Q: How does a binder hold a surface where greasy side chains sit right beside acids and bases? The target here is glutaredoxin, a small redox enzyme, and the binder is a nanobody. Numbering is sequential along each chain.

Target glutaredoxin: MTDAATRIGDLVKTNDVVLFMKGTPLFPQCGFSSRAIAILDRLGATYETVDVLQDPEIRQGIKAYSDWPTIPQLYVKGEFVGGSDIMMEMFESGELQQLVTAEA
Starting nanobody: QVQLVESGGGLVQPRGSLRLSCAASGFTSPIAVMSWYRQAPGKEREMVSTISIREGETNYSDSVKGRFTISRDNAKNTVYLHMNSLKPEDTAVYYCNARTARLNPWGQGTQVTVSS

The predicted pose of the binder on its target:
């Protein structure tokens, strides 16, 4: 079994936008995850999601990976961006659009 | 000018207790997470505890779990680290950190020394 830090690293480095969330885009399981998905959809972003409720090792490991105590967590181009509160602030300012659409 | 000011450090005997405070001021955007880190001489800075400001969710390093408690007083823009059952290996400079959408500032640190 590959350890959580390795699996998280692979996901965030091989995909431009990854959201670790509770539930799925169609069936989010908490309001913060629902809001994060709504923001990404409003931006027209292409993104991958990881449902941490189906993977307790990832759920525990993602908090240590980022030193961030909550779900959801957004990663863009391998870099941790923040959770729902930061995503909302950046969405309102236009900074998240710029980050998600910037060429690598 | 954003500012994080730690206080409450000092010299304490093993199995003693201390409470650290970190007061935040000058922030014009909401703080999402506040954290305590520590750095012992010759070691890298390590996370001790984090708290989400709106949700109150906490996380702890394994080395302090069960002994330390992070808490917040949102009305005072302050987080606390309640440190119990202190050990000599807890000796370090303790730093407060805050995260907003744009900023990730650090305090100047407060020394905690646990005498053997």
């Amino acid at each position: 079994m590959t350890d959580a830090a390795t699996r998280i690293g692979d996901l965030v480095k091989t995909n431009d936008v990854v959201l670790f969330m509770k539930g799925t885009p169609l069936f989010p399981q908490c309001g913060f995850s629902s809001r994060a998905i709504a923001i990404l959809d409003r931006l027209g972003a292409t993104y991958e999601t990881v449902d941490v409720l189906q993977d307790p090792e990832i759920r525990q490991g993602i908090k240590a990976y980022s030193d961030w105590p909550t779900i959801p967590q957004l990663y863009v181009k391998g870099e941790f961006v923040g959770g729902s509160d930061i995503m909302m602030e950046m969405f309102e300012s236009g900074e998240l659009q710029q980050l998600v659409t910037a060429e690598a | 000018q954003v500012q994080l000011v730690e206080s409450g450090g000092g010299l304490v005997q093993p199995r003693g207790s201390l409470r650290l405070s970190c007061a935040a001021s000058g922030f014009t955007s909401p703080i999402a997470v506040m954290s305590w880190y520590r750095q012992a001489p010759g070691k890298e800075r390590e996370m001790v505890s984090t708290i989400s400001i709106r949700e109150g969710e906490t996380n702890y390093s394994d080395s302090v779990k069960g002994r330390f408690t992070i808490s917040r007083d949102n009305a005072k823009n302050t987080v606390y680290l309640h440190m119990n059952s202190l050990k000599p290996e807890d000796t370090a400079v303790y730093y407060c950190n805050a995260r907003t959408a744009r900023l990730n500032p650090w305090g100047q640190g407060t020394q905690v020394t646990v005498s053997s």

A: It has to bury nonpolar surface without stranding charges. The target's loop from Asp67 to Thr70 offers Trp68 and Pro69, while its helices bring Phe32 and Ile86 together with the acids Asp85, Glu89 and Glu95 and the bases Arg35 and Lys63. Everything said here about structure or binding is a computed prediction, and nothing has been measured. In the starting model, the nanobody's CDR1 meets Trp68, CDR2 spans the loop and Phe32, and CDR3 reaches Trp68, Ile86 and Glu95. "The parent" means the best design so far, at first the starting one.

Q: Take two CDR2 mutations together, R54L and E57G. Would they be a step backward for this binder?

A: Yes, predicted binding worsens. In the parent, the nanobody's Arg54 pairs with the target's Asp85 and lies against Phe32, though close to the like-charged Arg35. Glu57 rests on the target's Thr70. Neither replacement can be placed reliably in the model. A likely reason is that the variant gives up both a charge and a side chain, but the pair can't be separated here. The parent stays.

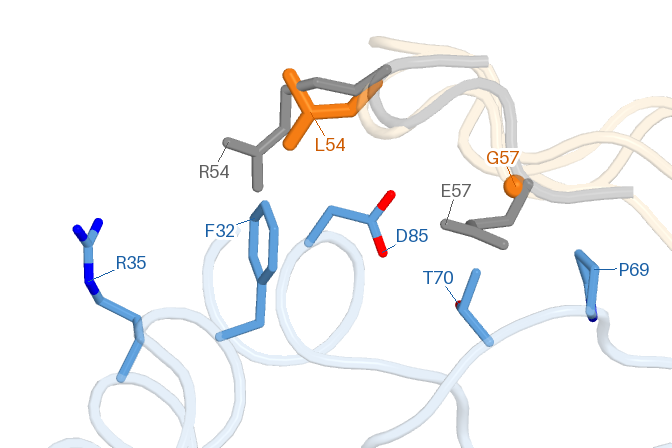
R54L and E57G, with the old side chains gray, the new ones orange, and the target's Phe32, Arg35, Pro69, Thr70 and Asp85 blue. Only one of the repeated predictions is pictured each time, with dashes for its possible hydrogen bonds; some don't hold up in repeat predictions, and the text doesn't count them.

Q: Is the pair E55F and E57T, also in CDR2, likely to make the binder stickier toward the target?

A: No, likely far less sticky. The parent's Glu55 touches the target's Phe32 and Thr70, and Glu57 touches Thr70 as well. The model gives no dependable position for Phe55 or Thr57. An aromatic ring at 55 might have been expected to suit Phe32, yet the prediction shows no such gain. Which mutation does the damage is unclear from this variant, and the parent is kept.

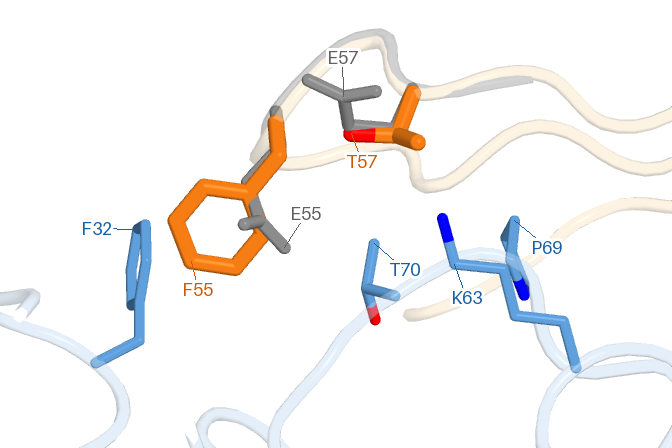
E55F and E57T, laid onto the earlier design's pose, with the target's Phe32, Lys63, Pro69 and Thr70.

Q: Now a gentler change at position 54. In terms of binding, is the R54K variant an improvement or a regression over the parent?

A: Neither; it is predicted to perform on par. Arg54 has its salt bridge to the target's Asp85 and its contact with Phe32, whereas Lys54 settles into no steady contact with the target. The contacts alone would suggest a loss. Perhaps keeping a positive charge near Asp85 is enough. With no gain, the parent is unchanged.

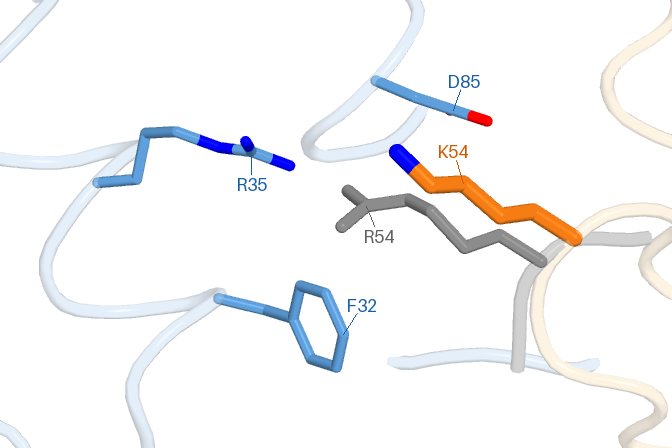
R54K, with the target's Phe32, Arg35 and Asp85.

Q: Is it correct to say that the E57T variant, with no other mutation, outperforms the parent in binding the target?

A: Incorrect; it is predicted to underperform by a wide margin. Glu57 sits against the target's Thr70, and the model can't settle where Thr57 goes. Threonine is shorter and uncharged, so it probably can't replace what glutamate does here. This single mutation is enough for a large predicted loss, which leaves the share of E55F in the earlier pair unknown. The parent stays.

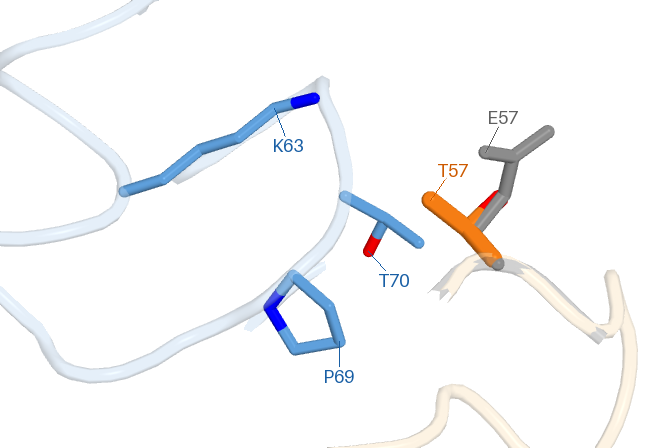
E57T, laid onto the earlier design's pose, with the target's Lys63, Pro69 and Thr70.

Q: Moving to CDR1, might the P30R variant be expected to bind the target more poorly?

A: No; it should bind better, by a clear step. Pro30 only grazes the target's Glu89. Arg30 is also lightly placed, but it comes near both Asp85 and Glu89. Putting a positive charge beside two acids is the likely benefit, even without a firm salt bridge in this model. P30R is carried forward, and this variant becomes the parent.

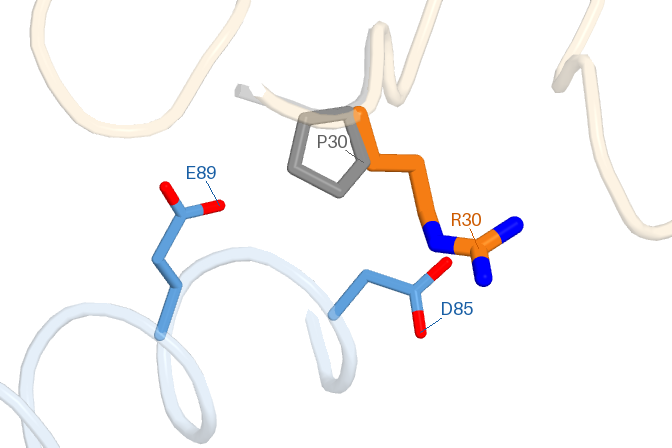
P30R, with the target's Asp85 and Glu89.

Q: Back in CDR2, does combining T50I with N59D help or hurt?

A: It hurts, and the predicted loss is large. In the parent, Thr50 and Asn59 both lie against the target's Pro69. The modelled positions of Ile50 and Asp59 are too uncertain to interpret. The variant trades a polar side chain for a greasy one at 50 and adds a negative charge at 59; either could be at fault, and nothing here separates them. The parent remains.

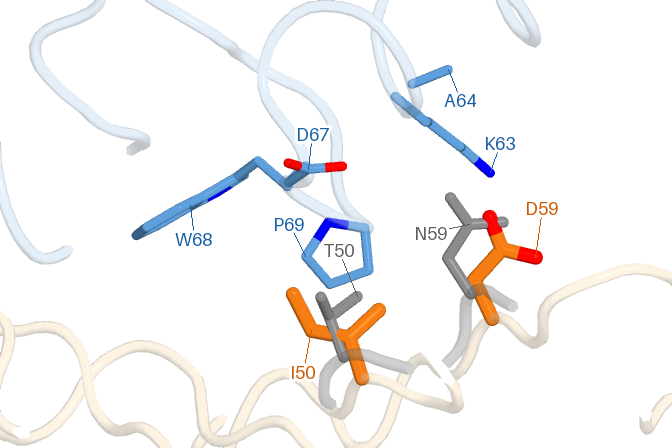
T50I and N59D, with the target's Lys63, Ala64, Asp67, Trp68 and Pro69.

Q: Consider R30K together with T50L. Would this be a step backward for the binder?

A: Yes, predicted binding worsens greatly. The parent's Arg30 hovers near the target's Asp85 and Glu89, and Thr50 touches Pro69; the model is unsure of both replacements. Lysine keeps the positive charge at 30, so lost charge is not the explanation there. Leu50, like Ile50 before it, is nonpolar, which may be the problem, but again the mutations come as a pair. The parent holds.

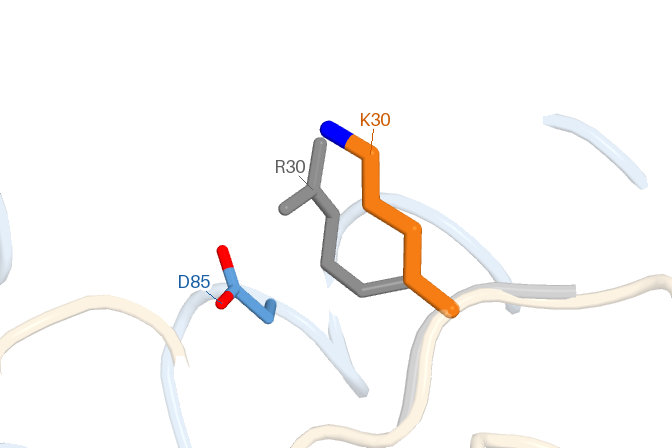
R30K, from the variant that also carries T50L, laid onto the earlier design's pose, with the target's Asp85.

Q: Is E55Q likely to make the binder stickier toward the target?

A: No, likely unchanged. Glu55 lies on the target's Phe32 but close to Asp85, an acid near an acid. Gln55 keeps Phe32, adds Thr70 and removes that repulsion, while the nanobody's Arg30 now forms a salt bridge with Asp85. These contacts look more favorable, yet the predicted binding doesn't move, and they don't explain why. E55Q is not carried forward.

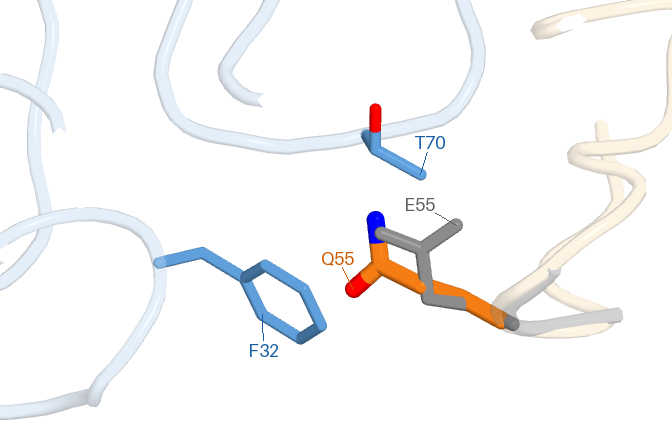
E55Q, with the target's Phe32 and Thr70.

Q: In terms of binding, is the T50N variant an improvement or a regression over the parent?

A: An improvement, and a clear one, by prediction. Thr50 touches the target's Pro69. Asn50 keeps that contact, and its side chain adds a hydrogen bond to the backbone of the target's Asp67. The likely reason is that asparagine's amide can satisfy a polar backbone group that threonine leaves alone. This variant, with Arg30 and Asn50, becomes the parent.

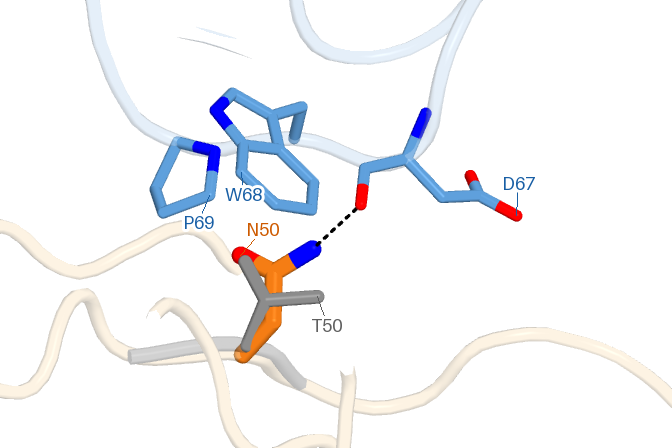
T50N, with the target's Asp67, Trp68 and Pro69.

Q: Turning to CDR3, is it correct to say that the R99G variant outperforms the parent in binding the target?

A: Incorrect; it is predicted to underperform. Arg99 lies along the target's Trp68 and Ile86, and its side chain hydrogen-bonds to the backbone of Val81. Gly99 has no side chain to do either, and only skims Trp68 and Ile86. Elsewhere, the nanobody's Arg30 gains a salt bridge with Glu89 and Ala101 meets Ile86, but these apparently don't make up for it. The parent is kept.

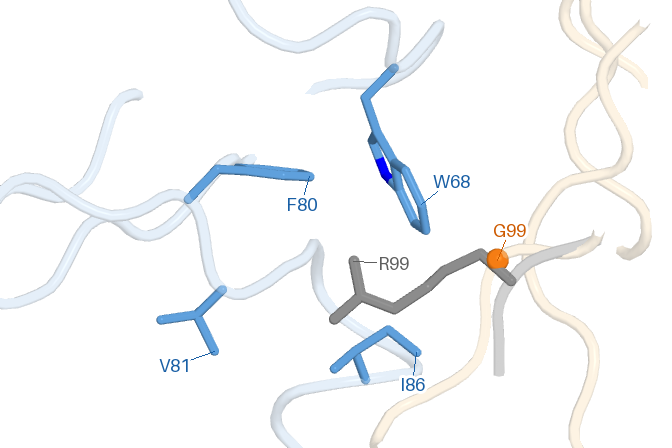
R99G, with the target's Trp68, Phe80, Val81 and Ile86.

Q: Might the N59W variant, at the edge of CDR2, be expected to bind the target more poorly?

A: Yes, much poorer binding is expected. Asn59 rests on the target's Pro69; Trp59 leaves it and lies on Lys63 instead. A side chain this large may simply be too bulky for the spot, so the new contact doesn't repay the lost one. The parent stays.

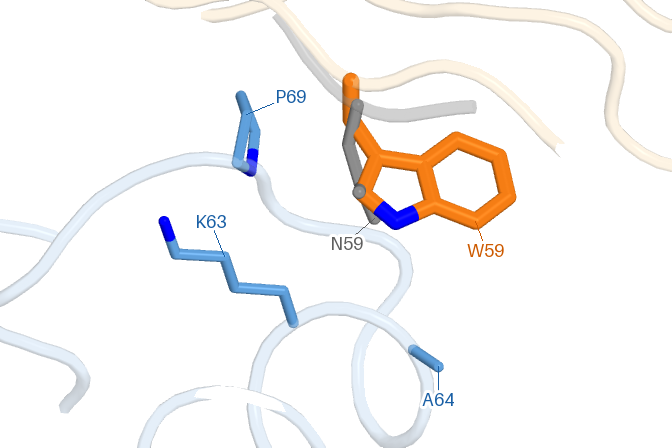
N59W, with the target's Lys63, Ala64 and Pro69.

Q: Does pairing E55Q with N59L help or hurt?

A: It helps, with a large predicted gain. Leu59 touches the target's Lys63, Asp67 and Pro69, where Asn59 has only Pro69. Gln55 stays on Phe32 without glutamate's like charge near Asp85. The nanobody's Glu57 also gains Pro69, while its Tyr37 loses a hydrogen bond to Asp67. Leucine's compact, greasy side chain is a plausible source of the gain, since E55Q alone is neutral in an earlier parent, but N59L is never tested by itself. Both mutations carry forward in the new parent.

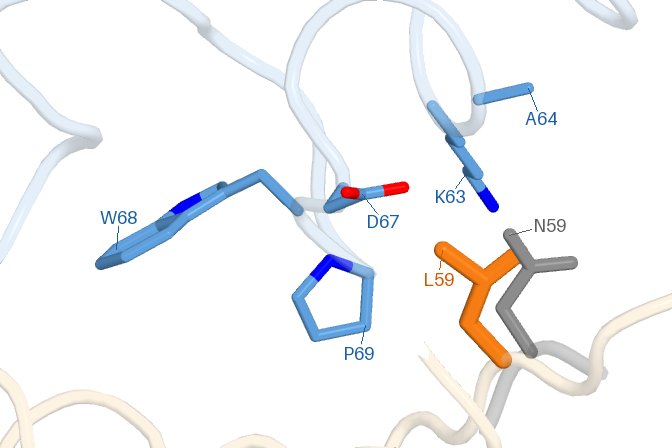
N59L, from the variant that also carries E55Q, with the target's Lys63, Ala64, Asp67, Trp68 and Pro69.

Q: Would S52M, in the middle of CDR2, be a step backward for this binder?

A: Yes, predicted binding worsens greatly. Ser52 makes only light contact with the target's Pro69 and Thr70, and the model can't position Met52 with any certainty. Methionine is much larger than serine, so crowding is a reasonable suspicion. The parent is unchanged.

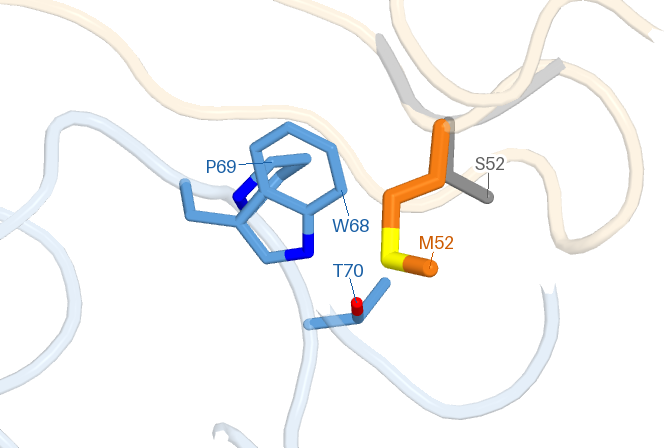
S52M, laid onto the earlier design's pose, with the target's Trp68, Pro69 and Thr70.

Q: Is S52T, a much smaller change, likely to make the binder stickier toward the target?

A: No, likely far less sticky. Thr52 makes a fuller contact with the target's Pro69 than Ser52 does, and the nanobody's Tyr37 regains its hydrogen bond to Asp67. However, Glu57 loses Pro69. Even a little extra bulk at 52 may disturb its neighbors. The parent remains.

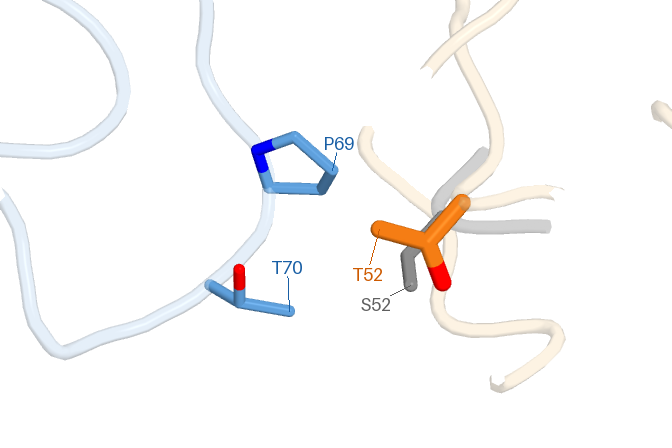
S52T, with the target's Pro69 and Thr70.

Q: In terms of binding, is the L59H variant an improvement or a regression over the parent?

A: A regression, by prediction. Leu59 covers the target's Lys63, Asp67 and Pro69; His59 keeps Lys63 and Pro69 but gives up Asp67. Tyr37 regains its hydrogen bond to Asp67 and Gln55 reaches Thr70, without rescuing the variant. Histidine is more polar than leucine, which probably suits this contact less. Leu59 stays in the parent.

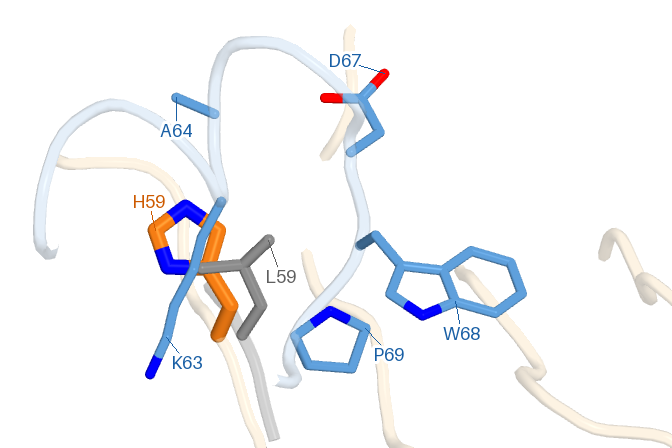
L59H, with the target's Lys63, Ala64, Asp67, Trp68 and Pro69.

Q: Is it correct to say that the E57S variant outperforms the parent in binding the target?

A: Incorrect; it is predicted to fall far short. Glu57 now touches both Pro69 and Thr70 of the target, while the placement of Ser57 is unresolved. Serine, like threonine, is short and uncharged, and it likely fails for the same reason. The parent keeps Glu57.

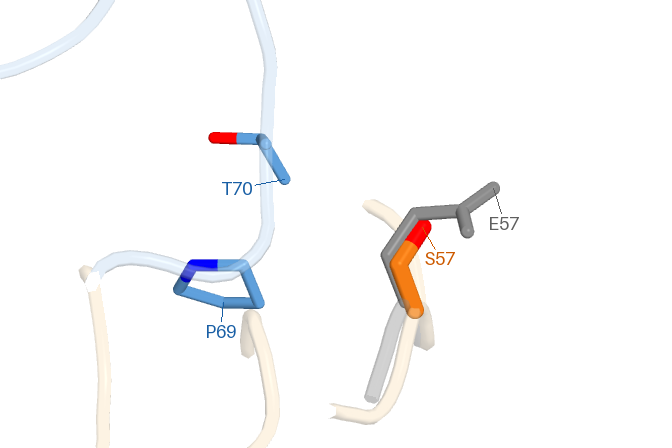
E57S, laid onto the earlier design's pose, with the target's Pro69 and Thr70.

Q: R54K again, this time in the current parent. Might it be expected to bind the target more poorly?

A: No; predicted binding should be similar. Arg54 pairs with the target's Asp85 despite sitting near Arg35. Lys54 stays near Arg35 but loses the salt bridge. As in the starting design, retaining the positive charge may be what matters. The parent is not replaced.

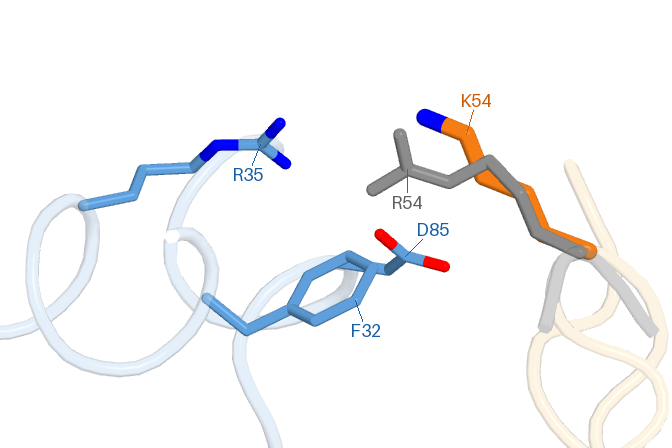
R54K, with the target's Phe32, Arg35 and Asp85.

Q: Which design is the overall best, and what does this target want from a binder?

A: The best is the parent carrying P30R, T50N, E55Q and N59L, predicted to bind far better than the start.

Final nanobody: QVQLVESGGGLVQPRGSLRLSCAASGFTSRIAVMSWYRQAPGKEREMVSNISIRQGETLYSDSVKGRFTISRDNAKNTVYLHMNSLKPEDTAVYYCNARTARLNPWGQGTQVTVSS

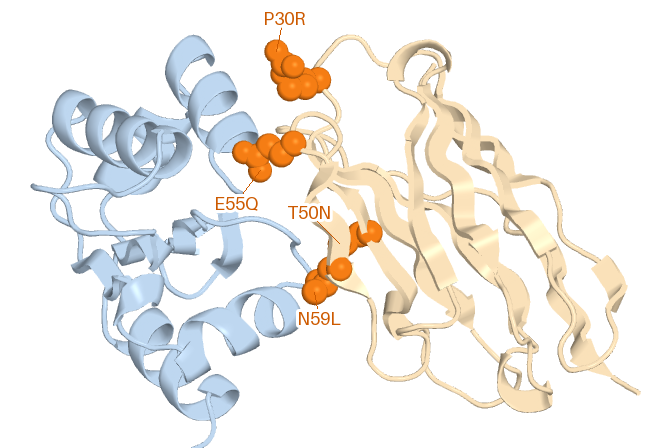
The whole final complex, with the target pale blue, the nanobody pale orange, and the side chains that differ from the start shown as orange spheres.

The predictions favor a CDR2 fitted closely to the target's Asp67–Thr70 loop. Position 50 wants a polar side chain that can reach the backbone of Asp67, as asparagine does; isoleucine and leucine accompany large losses, though only in pairs. Position 57 wants glutamate, since threonine and serine each fail alone. Position 59 favors leucine over histidine, while tryptophan fares badly in the earlier parent. Position 52 is best left as serine.

Around the target's acids, positive charge is favored: arginine at 30, and arginine or lysine at 54. At 55, glutamine is a safe exchange for glutamate rather than a proven gain. In CDR3, Arg99 earns its place against Trp68, Ile86 and the backbone of Val81, and glycine there is costly. Ala32, Val33 and Arg102 also touch the target in the final model, but no mutation tests them. The changes to avoid are added bulk at 52, short uncharged side chains at 57, and the loss of Arg99's side chain.